Editing a nanobody against a Spodoptera galectin

The target was a galectin from Spodoptera, possibly a single domain of the full protein: MTTVDTPVVPYTGIIPGGMYPGRIIKVKGGISPSANRFSTNFKCGGSDDNAFHFNPRFGDQCIIRNAYIHGSWGTREASGGMPLAVGGMFEIVFHCHHDCFQVSVNGKHFCDFPHRLPYHRITHLMVDGDIMIQQITFEGPKPPLEIAKFVASTAAV

The starting binder was a 124-residue nanobody (VHH): QVQLQESGGGLVQAGDSLRLSCAASGRPVSSLGMGWFRQAPGKEREFVAGINANGGARHYADFVKGRFTISRDNVKNTVYLQMNSLKPEDTAVYYCAATKLRFFYEDPSDYDYWGQGTQVTVSS

Structure prediction before any mutation:
């Protein structure tokens, strides 16, 4: 388990040990009373690709999920409403599974985001917008080498 | 508090060039996702070009690719749209937009800050 305490927003950092099934990333903090939007992003190093853009929008009262792949944004996922409030606290938990990211917001399941890029390409977490971060936590047991090799070869599609 | 001011619009002939400027204040343009949009009478605002924050990618709508170039001057805190080989179909009000997120977007609803717009009129 690795923690980052009170990093400055905008934040960019390497994900220690990378992204794999069983990886858990928690971001918690406070939302500005005047916030309009913020985002967390799973970025692929060495490219402009953004494997998972998770974007709460208070003006639109929704959370947009998308990916930026080979110079283009894909189809937006916007379902699930808005469980966050301006001036409030947030905890967002990303749990990497073989087929998707399972996302919980303030202790409740919010969405599953099917992988659009192989998760093993993800190297960095980026956080932007009208929030302050109290803590980022990187958890989850790393899979045995045999399983990691198999998953990496099949996730390329 | 980001404030945006467009300039450089005007009346030109088909085939001419124009350079639009978007001067920003309140935050460095290097920390913003920025875009140019345009709106012709009776039409919705449409994406023209975008640029990511510092060192980021640039993207162009299909209808202007090859003729327009977006660029940034961090010292002057200004974003530019160089428009070459202008056509009557390019006649519109051109808007500069910005977001605190470090990516450009193609949907106007993705942007928090807008300039007042500058008119570009291309006569045949």
């Amino acid at each position: 388990m690795t923690t980052v305490d009170t990093p400055v927003v905008p934040y960019t950092g390497i994900i220690p040990g990378g992204m794999y099934p069983g990886r858990i990333i928690k971001v918690k903090g406070g939302i500005s009373p005047s916030a309009n939007r913020f985002s967390t992003n799973f970025k692929c190093g060495g490219s402009d690709d953004n494997a998972f853009h998770f974007n709460p929008r208070f003006g639109d009262q929704c959370i947009i999920r998308n990916a930026y792949i080979h110079g283009s944004w894909g189809t937006r996922e916007a379902s699930g409403g808005m469980p966050l409030a301006v001036g409030g606290m947030f905890e967002i938990v990303f749990h990497c599974h073989h087929d998707c990211f399972q996302v919980s917001v303030n202790g409740k399941h919010f969405c599953d985001f099917p992988h659009r890029l192989p998760y093993h390409r993800i190297t960095h977490l980026m956080v932007d917008g009208d929030i302050m971060i109290q803590q980022i936590t990187f958890e989850g047991p790393k899979p045995p080498l045999e399983i990691a090799k198999f998953v990496a070869s099949t996730a390329a599609v | 508090q980001v404030q945006l001011q467009e300039s450089g619009g005007g009346l030109v002939q088909a085939g001419d060039s124009l350079r639009l400027s978007c001067a920003a204040s309140g935050r460095p343009v290097s920390s913003l996702g920025m875009g140019w949009f345009r709106q012709a009478p009776g039409k919705e605002r449409e994406f023209v070009a975008g640029i990511n924050a510092n060192g980021g990618a640039r993207h162009y709508a299909d209808f202007v690719k090859g003729r327009f170039t977006i660029s940034r001057d961090n010292v002057k805190n200004t974003v530019y749209l160089q428009m070459n080989s202008l056509k009557p179909e390019d006649t519109a009000v051109y808007y500069c937009a910005a977001t605190k997120l470090r990516f450009f977007y193609e949907d106007p609803s993705d942007y928090d800050y807008w300039g007042q717009g500058t008119q570009v009129t291309v006569s045949s």

The site spanned target strands carrying His53, Asn55, Arg57, Tyr68 and Asp128, and loops carrying Arg37, Asp48, Trp73 and Arg76. The nanobody met it mainly through CDR3 (contacts from position 100 to 112), with CDR2 adding positions 57 and 59. Numbering runs sequentially along each chain, without an antibody scheme. Every structure and binding effect here was computed, and none was measured. Edits were always made in the binder, and each trial was compared with the parent, the best design up to that point.

Trial 1 combined L101Y and F103Y. Leu101 had rested against target Arg37, Phe38, Ser39 and Asp128, and Phe103 against target Lys43, Asn50, Trp73 and Met126. The pair was predicted to impair binding severely. No reliable pose emerged, though added bulk and hydroxyl groups may have suited these packed positions poorly.

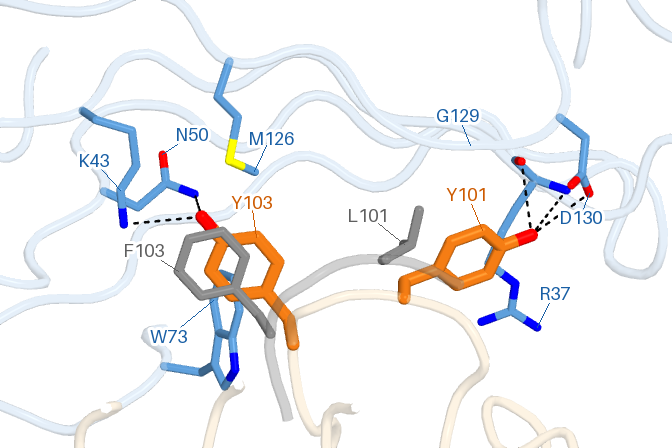
L101Y and F103Y near target Arg37, Lys43, Trp73 and Met126, with old side chains gray, new ones orange and target residues blue. Each close-up shows one of several predicted models, with close polar atoms joined by dashes; some don't hold up in repeat predictions, and the text doesn't count them.

Trial 2 made A57L, L101T and Y105N. Ala57 had touched target Asp48, Leu101 had lain beside target Phe38, and Tyr105 had packed against target His53 and Trp73. Computed binding fell sharply, and the placement became uncertain. The smaller, more polar residues at 101 and 105 plausibly gave up useful packing.

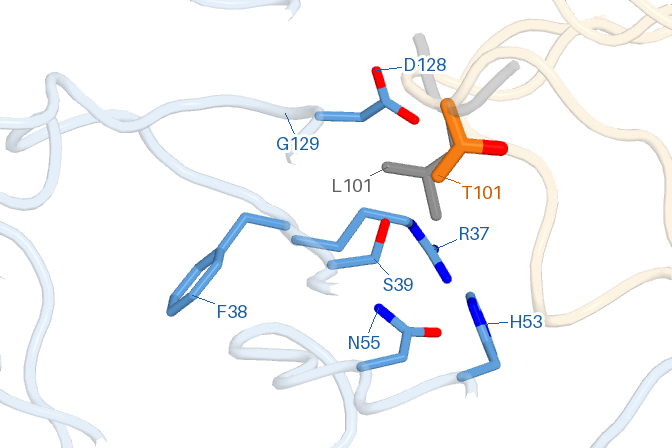
L101T on the parent's pose, near target Arg37, Phe38, Ser39 and Asp128.

In trial 3, A57L came with F104M and Y105G. Ala57 had met target Asp48 and Tyr105 target His53 and Trp73, while Phe104 had leaned on target Tyr68 and hydrogen-bonded through its backbone to Trp73. A large drop in computed binding followed, with no dependable pose. Removing neighboring rings probably left this aromatic patch of the target poorly covered.

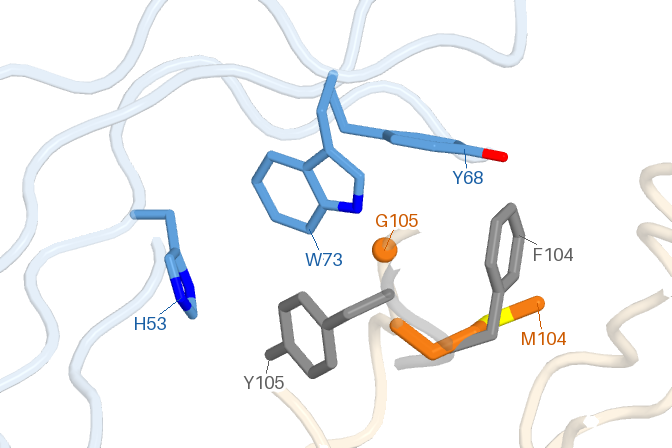
F104M and Y105G beside target His53, Tyr68 and Trp73.

Trial 4 paired L101F with S109I. Both old residues had reached target Arg37, Leu101 by packing and Ser109 by a backbone hydrogen bond. Computed binding went down steeply, and the complex was not clearly resolved. Phenylalanine may have crowded the leucine's space, or branched isoleucine may have strained the loop.

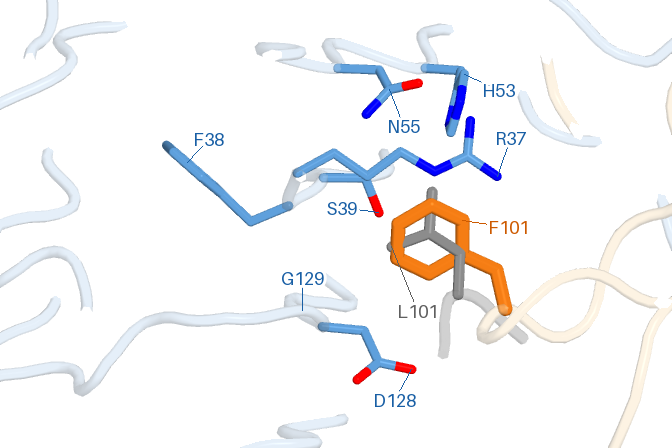
L101F among target Arg37, Phe38, Ser39 and Asp128.

Trial 5 enlarged adjacent rings with F103Y and F104W. Phe103 had contacted target Lys43, Asn50, Trp73 and Met126, and Phe104 had packed on target Tyr68. These edits were predicted to impair binding greatly. Without a trustworthy pose the cause stayed open, but keeping the residues aromatic was evidently not enough.

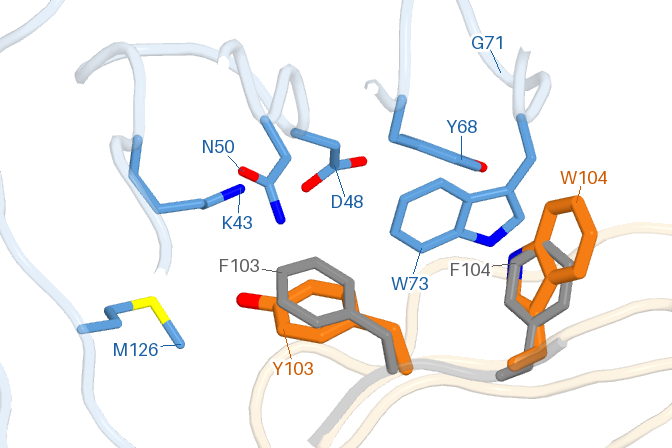
F103Y and F104W on the parent's pose, near target Lys43, Tyr68, Trp73 and Met126.

Trial 6 tried L101F with S109T, replacing the leucine against target Arg37 and Phe38 and the serine whose backbone bonded to Arg37. Computed binding went down, again without a firm pose. The loss was smaller than in trial 4, which differed only at 109, so threonine seemed less disruptive there than isoleucine, perhaps because it is smaller and polar.

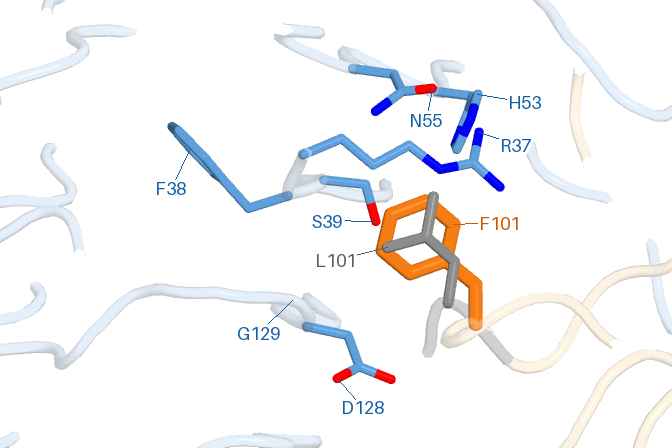
L101F with target Arg37, Phe38, Ser39 and Asp128.

Trial 7 introduced L101D, R102E and D110G. Leu101 had packed against target Asp128. Arg102 had formed a salt bridge with that aspartate, touched target Pro10 and Met126, and hydrogen-bonded to Thr12 and the Tyr11 backbone. Asp110 had paired with target Arg57 and Arg76. The predicted damage to binding was large, and no pose was credible. The new acids near target Asp128 would probably have been repelled.

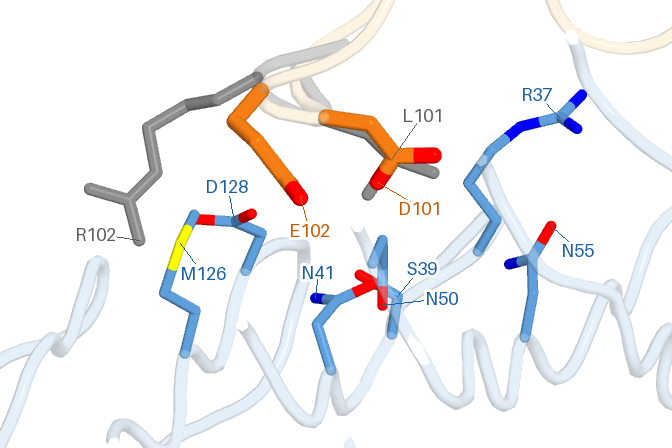
R102E and L101D on the parent's pose, near target Arg37, Met126 and Asp128.

Trial 8 joined S109N to D110F, altering the serine bonded to target Arg37 and the aspartate paired with target Arg57 and Arg76. Computed binding dropped heavily. The model could not place the binder with confidence; a rigid ring may have fitted badly between the arginines, though either edit could have been responsible.

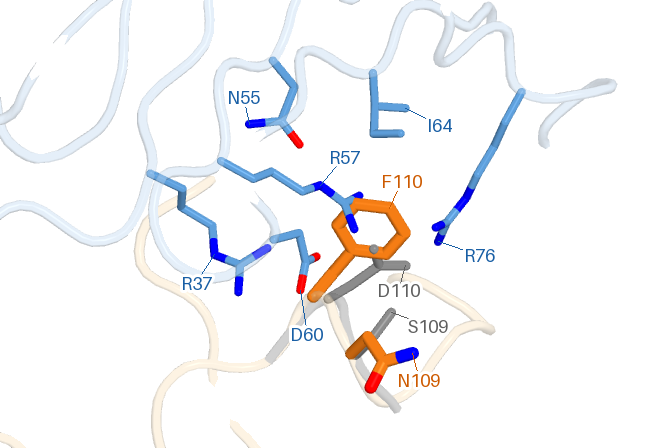
D110F and S109N on the parent's pose, near target Arg37, Arg57 and Arg76.

Trial 9 removed charges through K100G, D110G and D112N. Lys100 had formed a salt bridge with target Asp130, Asp110 with target Arg57 and Arg76, and Asp112 with target Arg37, alongside a hydrogen bond to Asn36. Together the edits were predicted to impair binding strongly, leaving the pose in doubt. Losing both acids facing this arginine-rich surface was a plausible cause.

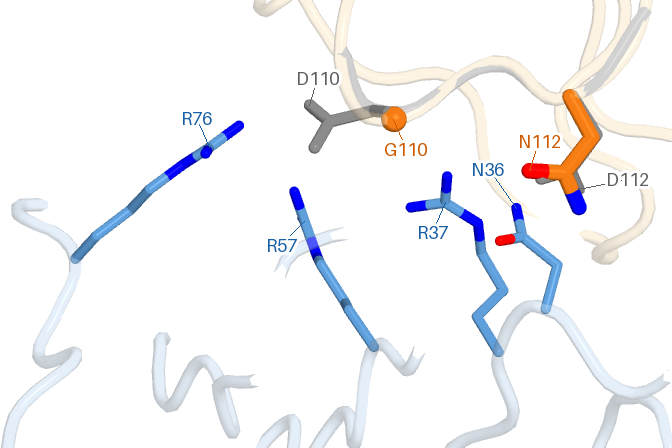
D112N and D110G on the parent's pose, near target Asn36, Arg37, Arg57 and Arg76.

Trial 10 brought together K100R, F103Y and S109N, whose old residues had respectively paired with target Asp130, packed near target Trp73 and bonded to target Arg37. Though chemically modest, the changes sent computed binding far down. No reliable contacts were available to explain it, but F103Y had now appeared in several heavy losses.

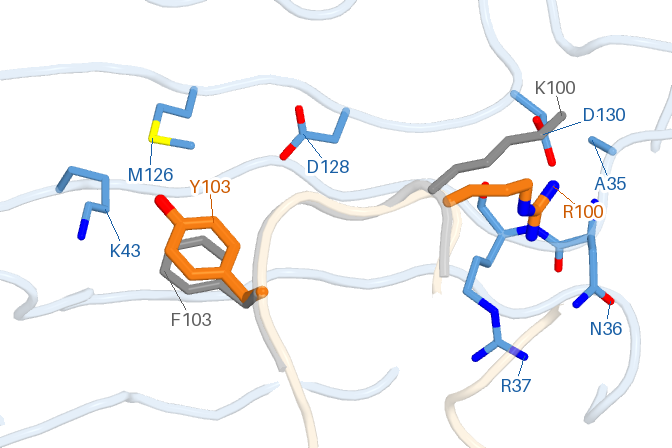
F103Y and K100R on the parent's pose, near target Lys43, Met126, Asp128 and Asp130.

Trial 11 made L101H and D112Q, on residues that had both packed against target Arg37, with Asp112 also pairing with its charge. Binding was predicted to be much impaired, and the pose was unsettled. A polar ring and a neutral amide probably could not stand in for the leucine's packing and the aspartate's attraction.

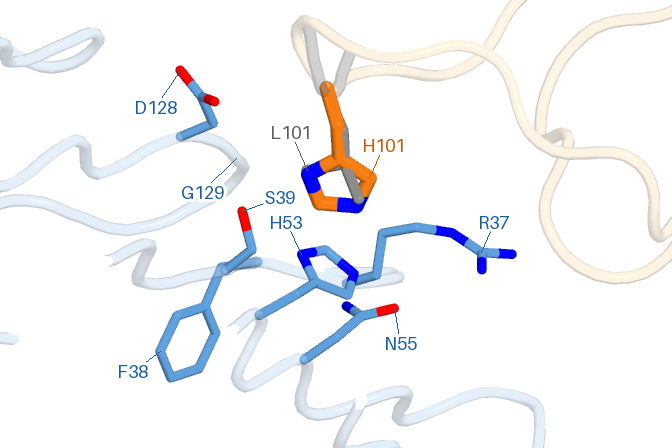
L101H on the parent's pose, near target Arg37, Phe38, Ser39 and Asp128.

Trial 12 combined A57P and F103I. Ala57 had touched target Asp48, and Phe103 had lain among target Lys43, Asn50, Trp73 and Met126. Computed binding went up greatly, and this design became the parent. Pro57 still touched Asp48, while Ile103 kept only Trp73. Elsewhere, binder Tyr105 gained a hydrogen bond to target Asn55, Thr99 one to target Arg37, and the Arg102 backbone one to target Asp128. Arg102 let go of target Tyr11 and Thr12, and Ser109 lost its bond to Arg37. The smaller isoleucine may have let CDR3 settle better, or proline may have steadied CDR2; the trial could not separate them.

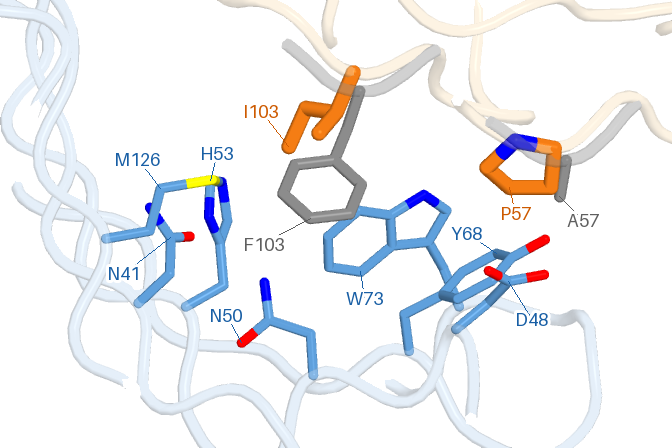
F103I and A57P near target Asp48, Asn50, His53, Trp73 and Met126.

Trial 13 applied H59S, L101N and D110N to the new parent. His59 had hydrogen-bonded to the backbone of target Gly71, Leu101 had packed by target Phe38, and Asp110 had paired with target Arg57 and Arg76 while its backbone bonded to Arg37. Computed binding went down by a wide margin, with no convincing pose. Serine may have been too short to reach Gly71, and asparagine too polar for 101.

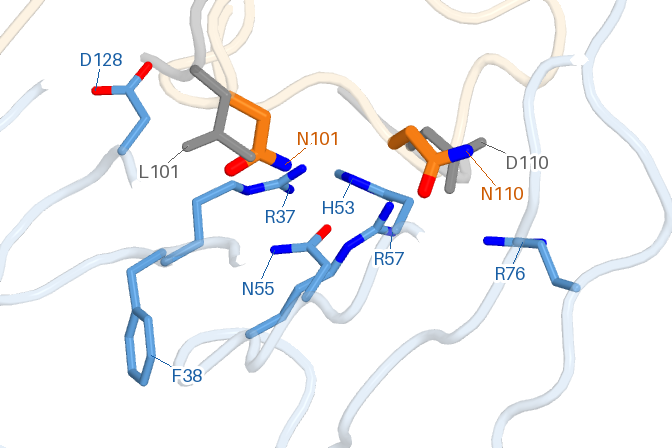
L101N and D110N on the parent's pose, near target Arg37, Phe38, Arg57 and Arg76.

Trial 14 made Y105A, E106V and S109G. Tyr105 had packed on target His53 and Trp73 and hydrogen-bonded to His53 and Asn55. Glu106 had bonded to target Ser72 and the Trp73 backbone, and Ser109 to target Arg76. The set was predicted to impair binding badly. Its pose was uncertain, but stripping these side chains of their polar groups, and 105 of its ring, offered a likely explanation.

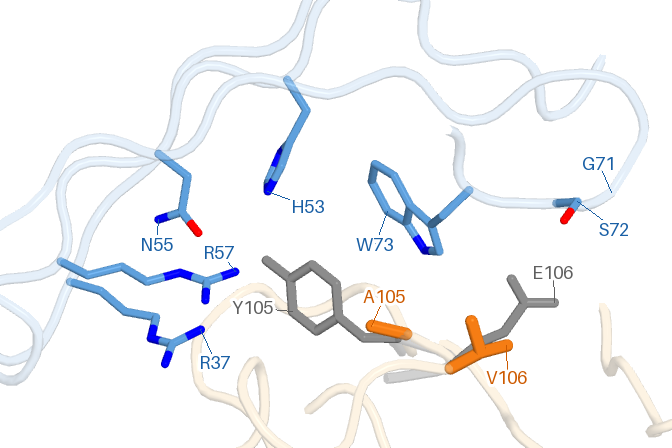
Y105A and E106V on the parent's pose, near target His53, Asn55, Ser72 and Trp73.

In trial 15, R102D and D110G replaced the arginine paired with target Asp128 and the aspartate paired with target Arg57 and Arg76. A steep fall in computed binding resulted, without a well-defined complex. Like charges at binder 102 and target Asp128 may have repelled, while glycine offered the arginines no side chain.

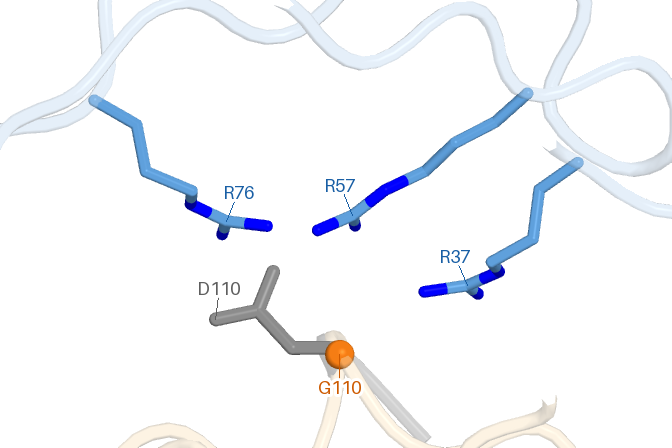
D110G on the parent's pose, near target Arg37, Arg57 and Arg76.

Trial 16 tested P57T, R102D and D107G. Pro57 had touched target Asp48, Arg102 had packed on target Pro10 and paired with Asp128, and Asp107 had paired with target Arg76. Computed binding declined sharply. Thr57 added a hydrogen bond to Asp48, but Asp102 kept only its backbone bond to Asp128, and Gly107 made no lasting contact. Binder Thr99 also lost target Arg37, and Glu106 lost its bonds to target Ser72 and Trp73. The missing salt bridges probably outweighed the gain in CDR2.

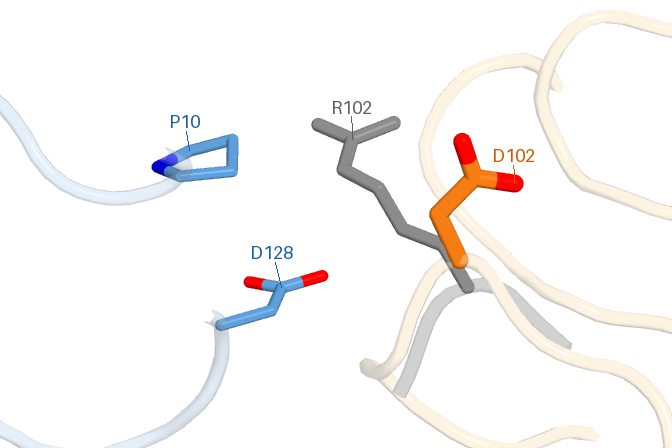
R102D beside target Pro10 and Asp128.

Trial 17 combined P57H, K100G and D110L. Pro57 had rested on target Asp48, Lys100 had paired with target Asp130, and Asp110 with target Arg57 and Arg76. These edits were predicted to improve binding, and the design became the parent. Binder His57 packed against and hydrogen-bonded to both target Asp48 and Tyr68, while Gly100 only grazed target Arg37. Leu110 lay against target Arg57 and bonded to it through the backbone, and binder Asp112 gained a salt bridge to that arginine. Contacts from binder Thr99, Leu101 and Glu106 to target Arg37, Ser39 and Ser72, respectively, were lost. Histidine's wider reach may have helped, with Asp112 covering for the removed charge, but no edit was isolated. The salt bridges from 100 and 110 were dispensable in this combination.

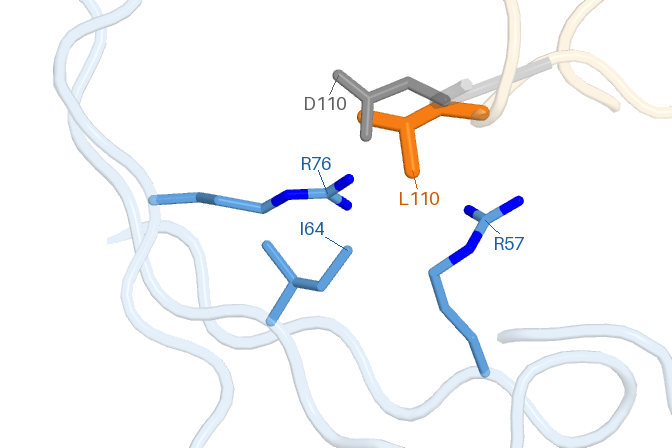
D110L near target Arg57, Ile64 and Arg76.

Trial 18 made F104N and Y105W. Phe104 had packed on target Tyr68, and Tyr105 had lain against target His53 and Trp73, bonding to His53 and Asn55. Computed binding went far down, and no pose could be trusted. Asparagine probably gave up ring packing, while tryptophan was larger and lacked the tyrosine's hydroxyl.

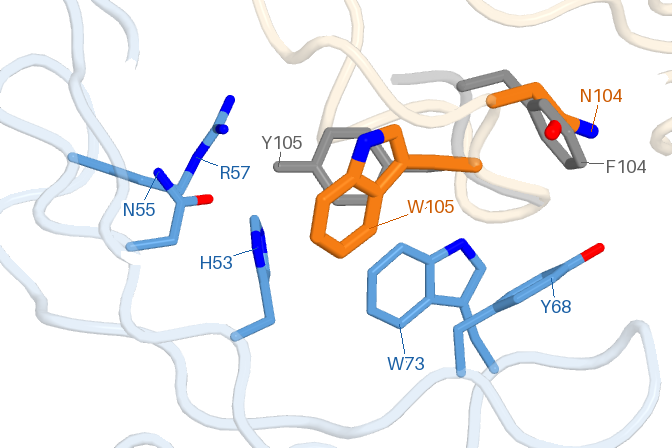
Y105W and F104N on the parent's pose, near target His53, Asn55, Tyr68 and Trp73.

The best design overall came from trial 17 and carried A57H, K100G, F103I and D110L. It had a confidently modelled interface and was predicted to bind far better than the start: QVQLQESGGGLVQAGDSLRLSCAASGRPVSSLGMGWFRQAPGKEREFVAGINANGGHRHYADFVKGRFTISRDNVKNTVYLQMNSLKPEDTAVYYCAATGLRIFYEDPSLYDYWGQGTQVTVSS

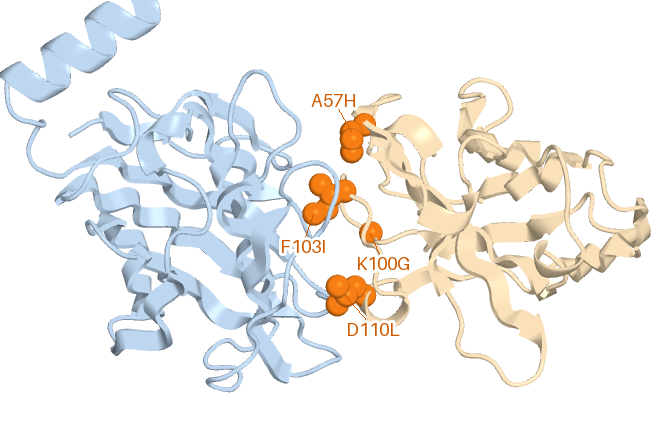
The final complex, with the target pale blue, the binder pale orange and side chains that differ from the start shown as orange spheres.

The predictions favored a CDR3 core that matched the target's aromatic patch: Phe104 against target Tyr68, Tyr105 against target His53 and Trp73 with hydrogen bonds to His53 and Asn55, and a compact aliphatic Ile103 beside them. Next to this core they favored Leu101 against target Arg37, Phe38 and Asp128, and Arg102 against target Pro10 and Asp128. The target's arginines were best served by acids at 107 (for Arg76) and 112 (for Arg37 and Arg57), with room for leucine at 110 and glycine at 100. In CDR2, the favored residues were histidines, at 57 for target Asp48 and Tyr68 and at 59 for target Gly71.

The predictions disfavored designs with aromatic or polar replacements for Leu101, an acid at 102, tyrosine at 103, any tested change at 104 or 105, or loss of the acid at 107 or 112. Because every trial changed more than one residue, and most losing designs lacked a reliable pose, these preferences were better supported as combinations than as rules for single positions.